Redesigning a minibinder for YbeY

The target is endoribonuclease YbeY from Acidobacteriota: MRAHDVQIKWERRPSSPAAAHLRYAVAGVLESLDSPPSEVHILVTDDQRIRELNRQYRQIDEATDVLSFPDGDELPDGRILLGQLVISRDMARVQADRAGHGEIRELEELTVHGVLHLMGYDHAQDHGEMDELELKLRRDVLR

The starting minibinder is: MELPEELKEYLASGLGMTEEEFEAWFQEALERMVGPVDPDDPESRRAFRRLVMEALWLAFDRQQ

The two are predicted to dock like this:
């Protein structure tokens, strides 16, 4: 069976058990949406780095929780590189505390959100359809 | 098309280059991707973004 592939790198920190959770979350979303075999890259960084990227590509000089960078090229093994997610671990920690759940759960939720953007969903152009799908995926995939 | 100075410093350091070496490498790589670079061409902008992401990807593992 051709599986989806997820590559994750963590700035300044060794990888944690979270990597397996994030891989599972990505695979679950892609399977639920019947995506062709795909690859996703995730960079987990801090508020400073994501702020610089947000300024560079969206002209917003502020930190944010996740940025999505769609790609679409076919890789040598036939998978489609959906693109890259960049996640602020700093923001994830703050949001996890406020939501009353652990950091890994927050990273999973941000990953679901980001993958939907890589697949072309966009909050600004729908009538809440992405929000409804995202909530369904959180219930179905992240349990 | 320019990188913010702080990001350029970060990437150059992470790749083991001076900023001057990084700038030369980045420009040469971008030209290999798209030929003559045109800031108004969407393909040039996409290539620029993709190259920045690749450089970040390579820089992230230097402390592992």

All structures and binding effects here are computed estimates, untested by experiment.

Problem: The starting design is our first template. Its L7 grazes target R49, E52 and L53. Is L7Y favourable for binding?

Solution: No, it is predicted to be unfavourable. No reliable pose emerges, so we can only guess that tyrosine is too bulky.

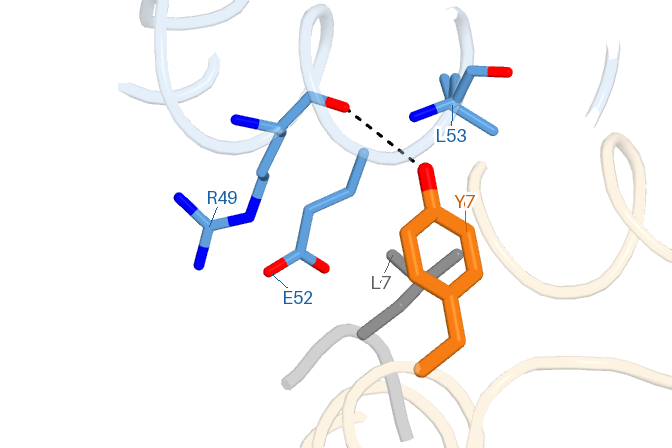
L7Y beside target R49, E52 and L53, with the old side chain gray, the new one orange and target residues blue. Each close-up shows one of several predicted models, with close polar atoms joined by dashes; the description keeps to bonds found in a majority of the models.

Problem: Binder R46 forms salt bridges with target D71 and D73. What should we expect from R46F?

Solution: Diminished binding is expected. The pose becomes uncertain, plausibly because phenylalanine cannot pair with those acids.

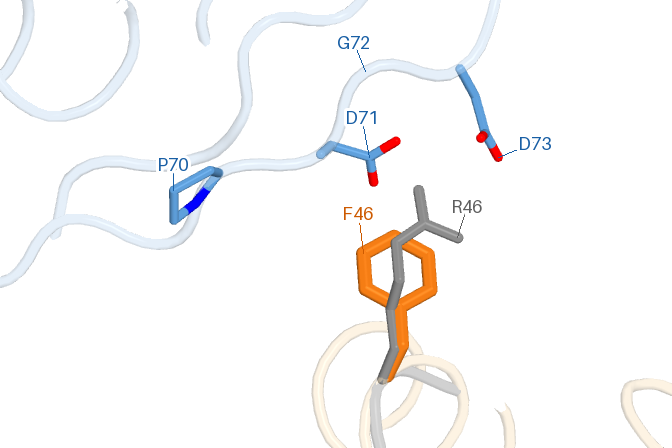
R46F, overlaid on the earlier pose, near target D71 and D73.

Problem: Binder R46 pairs with those aspartates, binder R49 meets target Y57, F69 and P70, and binder V52 touches target Y57. Does R46K+R49F+V52L leave binding intact?

Solution: Yes, predicted binding improves greatly, making this the template. K46 holds target D71 and D73, F49 lies against target Q56, Y57 and F69, and L52 reaches target L53. Adding aromatic packing while keeping the charge at 46 probably helps, though the credit is shared.

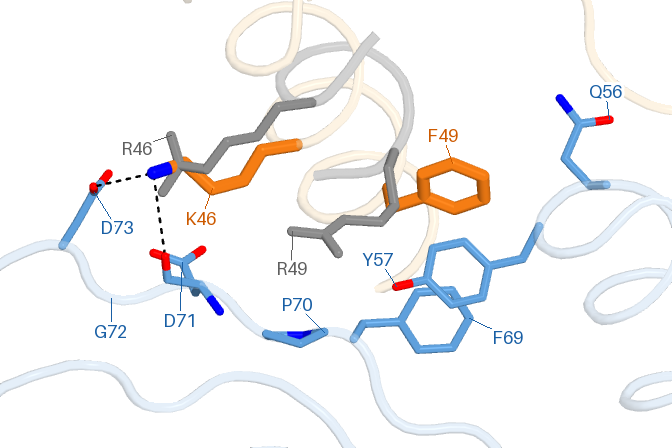
R49F and R46K with target Y57, F69, D71 and D73.

Problem: Binder L56 rests on target L43, R49 and L53, while binder Q64 hydrogen-bonds to target W10's backbone. Is L56V+Q64W favourable?

Solution: No, it is predicted to be strongly unfavourable. Both new side chains only skim the target. Valine may be too short, and tryptophan loses the hydrogen bond.

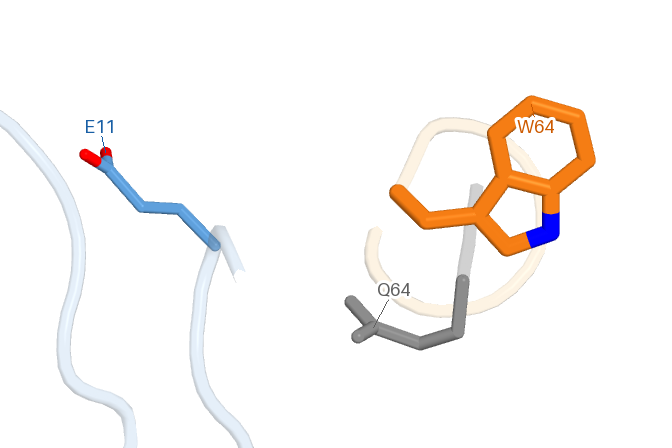
Q64W near target E11, with the old binder overlaid on the new pose.

Problem: Binder F60 covers target K9, W10, E11, L43 and T45. What is the expected effect of F60L?

Solution: Binding is expected to stay about the same, and the template keeps F60. Leucine retains target K9 and E11, which may be enough.

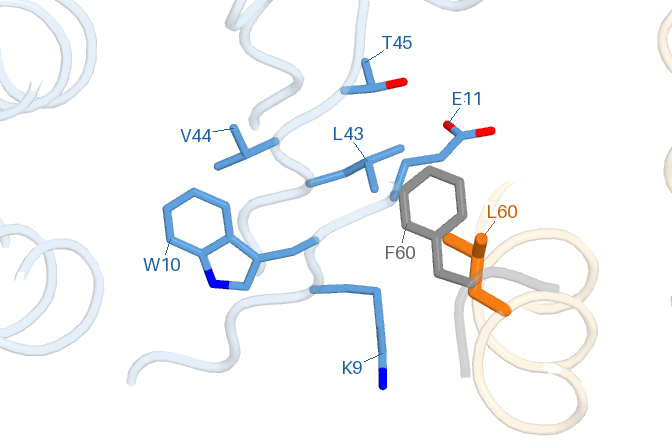
F60L with target K9, E11 and L43.

Problem: Binder L3 brushes target Q56, and binder M53 contacts target L53, F69 and Q84. Does L3V+M53F preserve binding?

Solution: Yes, modelled binding improves, and both changes join the template. V3 makes no lasting contact, while F53 spreads across target H41, I42, L43, Q84 and V86. The ring may suit these strands, though neither change is tested alone.

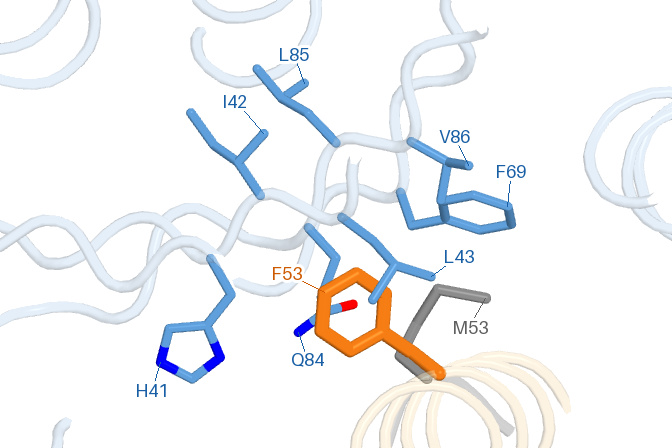
M53F with target H41, L43, Q84 and V86.

Problem: Binder A29 has no stable contact, binder F49 meets target Q56, Y57 and F69, and binder F60 covers target K9, E11, L43 and T45. Is A29N+F49H+F60V favourable?

Solution: No, the prediction is strongly unfavourable. N29 stays unengaged, H49 loses target Q56, and V60 makes only glancing contacts. Reduced hydrophobic packing is a likely cause.

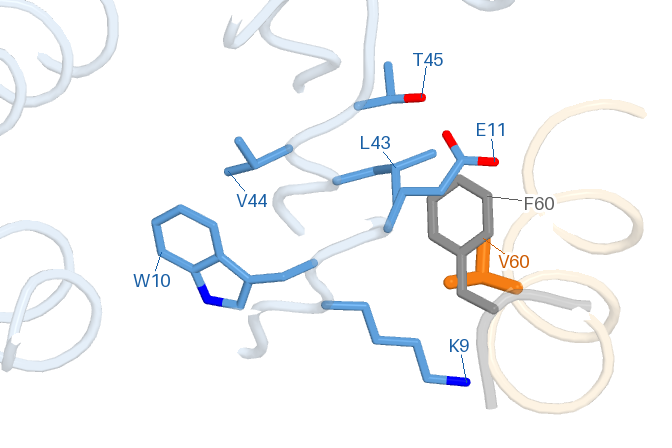
F60V with target W10, E11 and L43.

Problem: Binder L7 grazes target R49, E52 and L53, binder R50 pairs with target D71 and D73, and binder L56 touches target L43 and L53. What should L7R+R50K+L56V do?

Solution: It is expected to diminish binding sharply. Without a trustworthy pose, contacts cannot explain why.

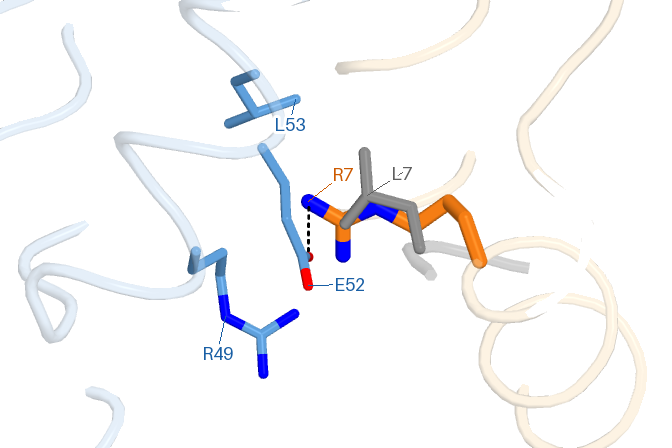
L7R with target R49, E52 and L53.

Problem: Binder P4, in the opening loop, leans on target Q56. Does P4I leave binding intact?

Solution: Yes, predicted binding improves, and the template takes I4. It lies along target E52, R55 and Q56 and makes a backbone hydrogen bond to that glutamine. Replacing proline frees a backbone NH and extends the side chain's reach, and either could help.

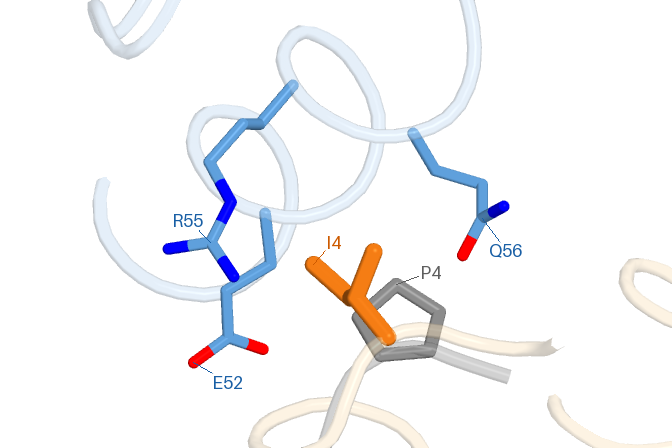
P4I with target E52, R55 and Q56.

Problem: Binder R45 touches target Y57 and hydrogen-bonds to its backbone, while binder F60 covers the patch around target L43. Is R45T+F60Y favourable?

Solution: No, it is predicted to be very unfavourable. T45 on the binder loses contact, and Y60 hydrogen-bonds to target E11 and T45. Those bonds apparently cannot offset what is lost.

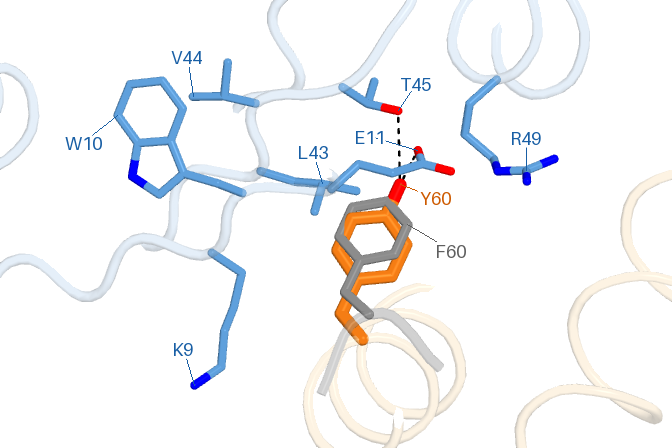
F60Y with target E11, L43 and T45.

Problem: Binder E2 makes a backbone hydrogen bond to target Q56, and binder F60 covers target K9, E11, L43 and T45. What should we expect from E2N+F60Y?

Solution: Weaker binding is expected. N2 keeps its bond, while Y60 bonds to target E11 but leaves target T45. Tyrosine's hydroxyl may disturb the fit, though no step isolates it.

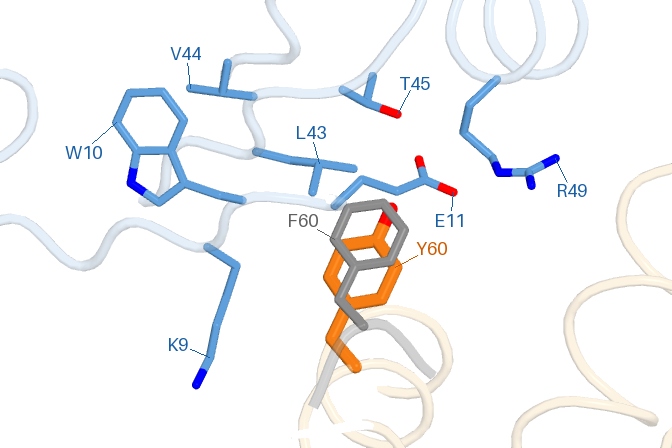
F60Y with target K9, E11 and L43.

Problem: Binder F49 sits against target Q56, Y57 and F69. Does F49L preserve binding?

Solution: No, it severely impairs predicted binding. Leucine keeps target Y57 and F69 but loses target Q56. This single change suggests that phenylalanine's broad, flat ring matters beyond hydrophobicity alone.

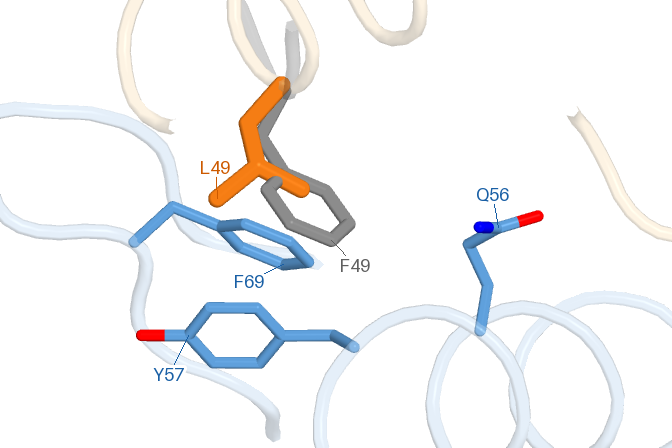
F49L with target Q56, Y57 and F69.

Problem: Binder F49 occupies that same site, binder R50 pairs with target D71 and D73, and binder L56 meets target L43, R49 and L53. Is F49I+R50V+L56F favourable?

Solution: No, the computed effect is strongly unfavourable. I49 loses target Q56 and V50 gives up the salt bridges, both plausible causes. F56 keeps leucine's partners, so its role is unclear.

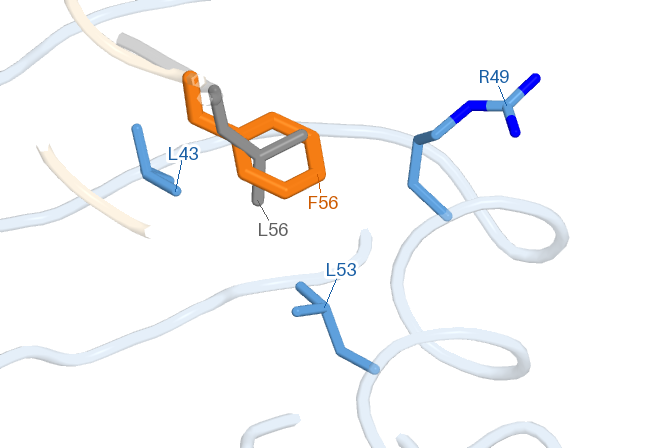
L56F with target L43, R49 and L53.

Problem: Binder Y10 hydrogen-bonds to target E11 and touches target R49, binder K46 pairs with target D71 and D73, and binder F60 covers the patch around target L43. What should Y10Q+K46H+F60D do?

Solution: Much weaker binding is expected. The pose shifts, Q10 and D60 hardly reach the target, and H46 turns to target Y57 and P70. Lost salt bridges and aromatic packing probably both contribute.

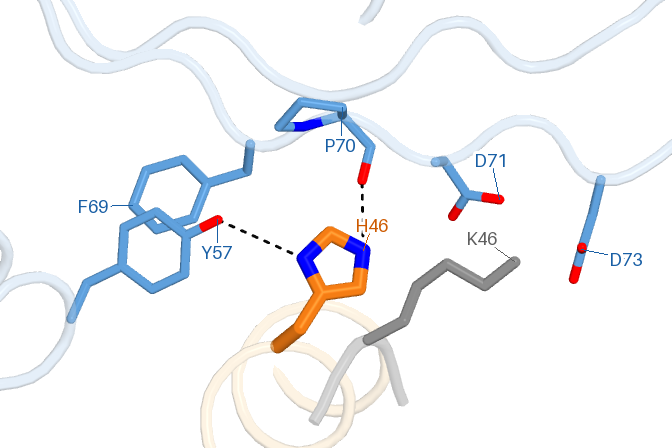
K46H with target Y57, P70, D71 and D73.

Problem: Binder E6 touches target E52 and pairs with target R55, while binder W57 lies across target Q7, I8, K9 and L43. Does E6Q+W57Q leave binding intact?

Solution: No, modelled binding suffers greatly, and no dependable pose remains. Removing a large ring and a salt bridge together could explain it.

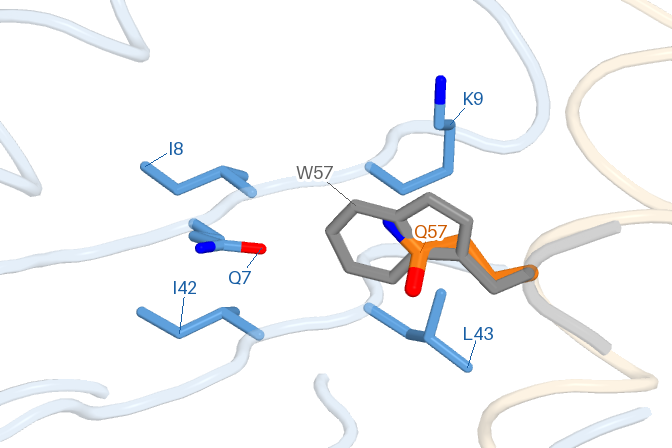
W57Q, overlaid on the earlier pose, with target Q7, I8, K9 and L43.

Problem: Binder Q27, in the second helix, has no lasting target contact. Is Q27D favourable?

Solution: It is predicted to be neutral, and the template stays. Aspartate also makes no lasting contact, which probably explains the result.

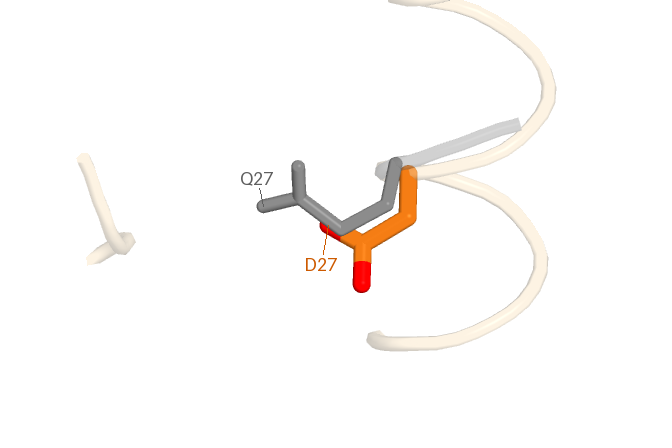
Q27D, with no target residue close enough to draw.

Problem: Binder F49 meets target Q56, Y57 and F69, while binder L58 has no stable target partner. What is the expected effect of F49R+L58R?

Solution: It is expected to diminish binding. R58 stays unengaged. Binder R49 touches target Y57 and F69 and bonds to target P70's backbone, but misses target Q56, again suggesting that phenylalanine fits better.

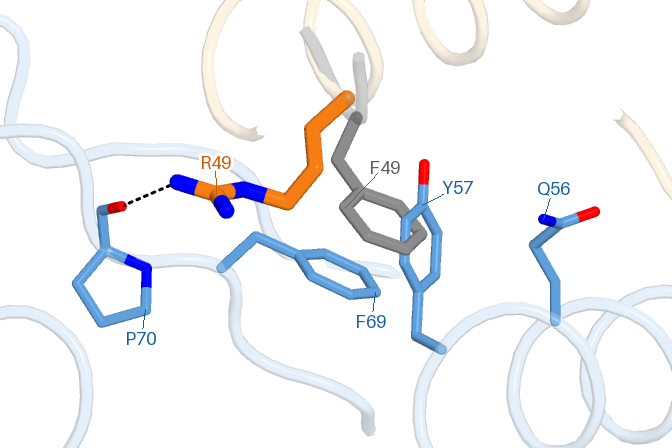
F49R with target Q56, Y57, F69 and P70.

The best design carries L3V+P4I+R46K+R49F+V52L+M53F, has a confidently modelled interface and is predicted to bind far better than the start: MEVIEELKEYLASGLGMTEEEFEAWFQEALERMVGPVDPDDPESRKAFFRLLFEALWLAFDRQQ

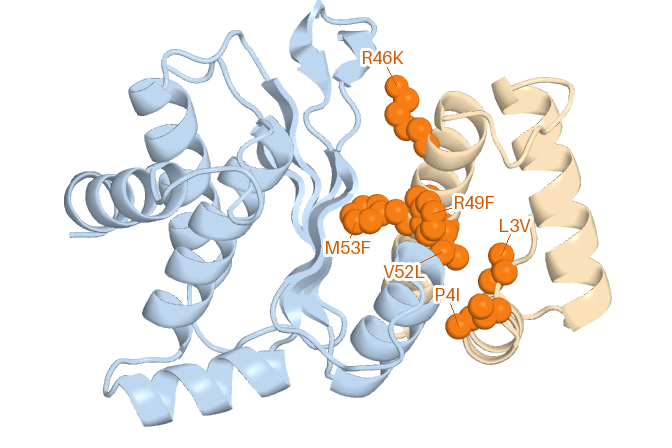
The final complex, with the target pale blue, the binder pale orange and changed side chains as orange spheres.

The predictions favour a binder whose third helix presents a broad hydrophobic face. Phenylalanine at 49, against target Q56, Y57 and F69, has the most direct support. Binder F53 and W57 cover the target's strands, while binder L52 and L56 meet target L53, though their evidence comes from combined changes. Position 60 accepts phenylalanine or leucine.

Around that face, the models favour positive side chains at binder 46 and 50 for target D71 and D73, arginine at 45 for target Y57, and isoleucine at 4 beside target Q56. They argue against tyrosine at 7, phenylalanine at 46 and leucine at 49. Less certainly, they also disfavour valine at 56, glutamine at 57, and small or polar replacements at 60.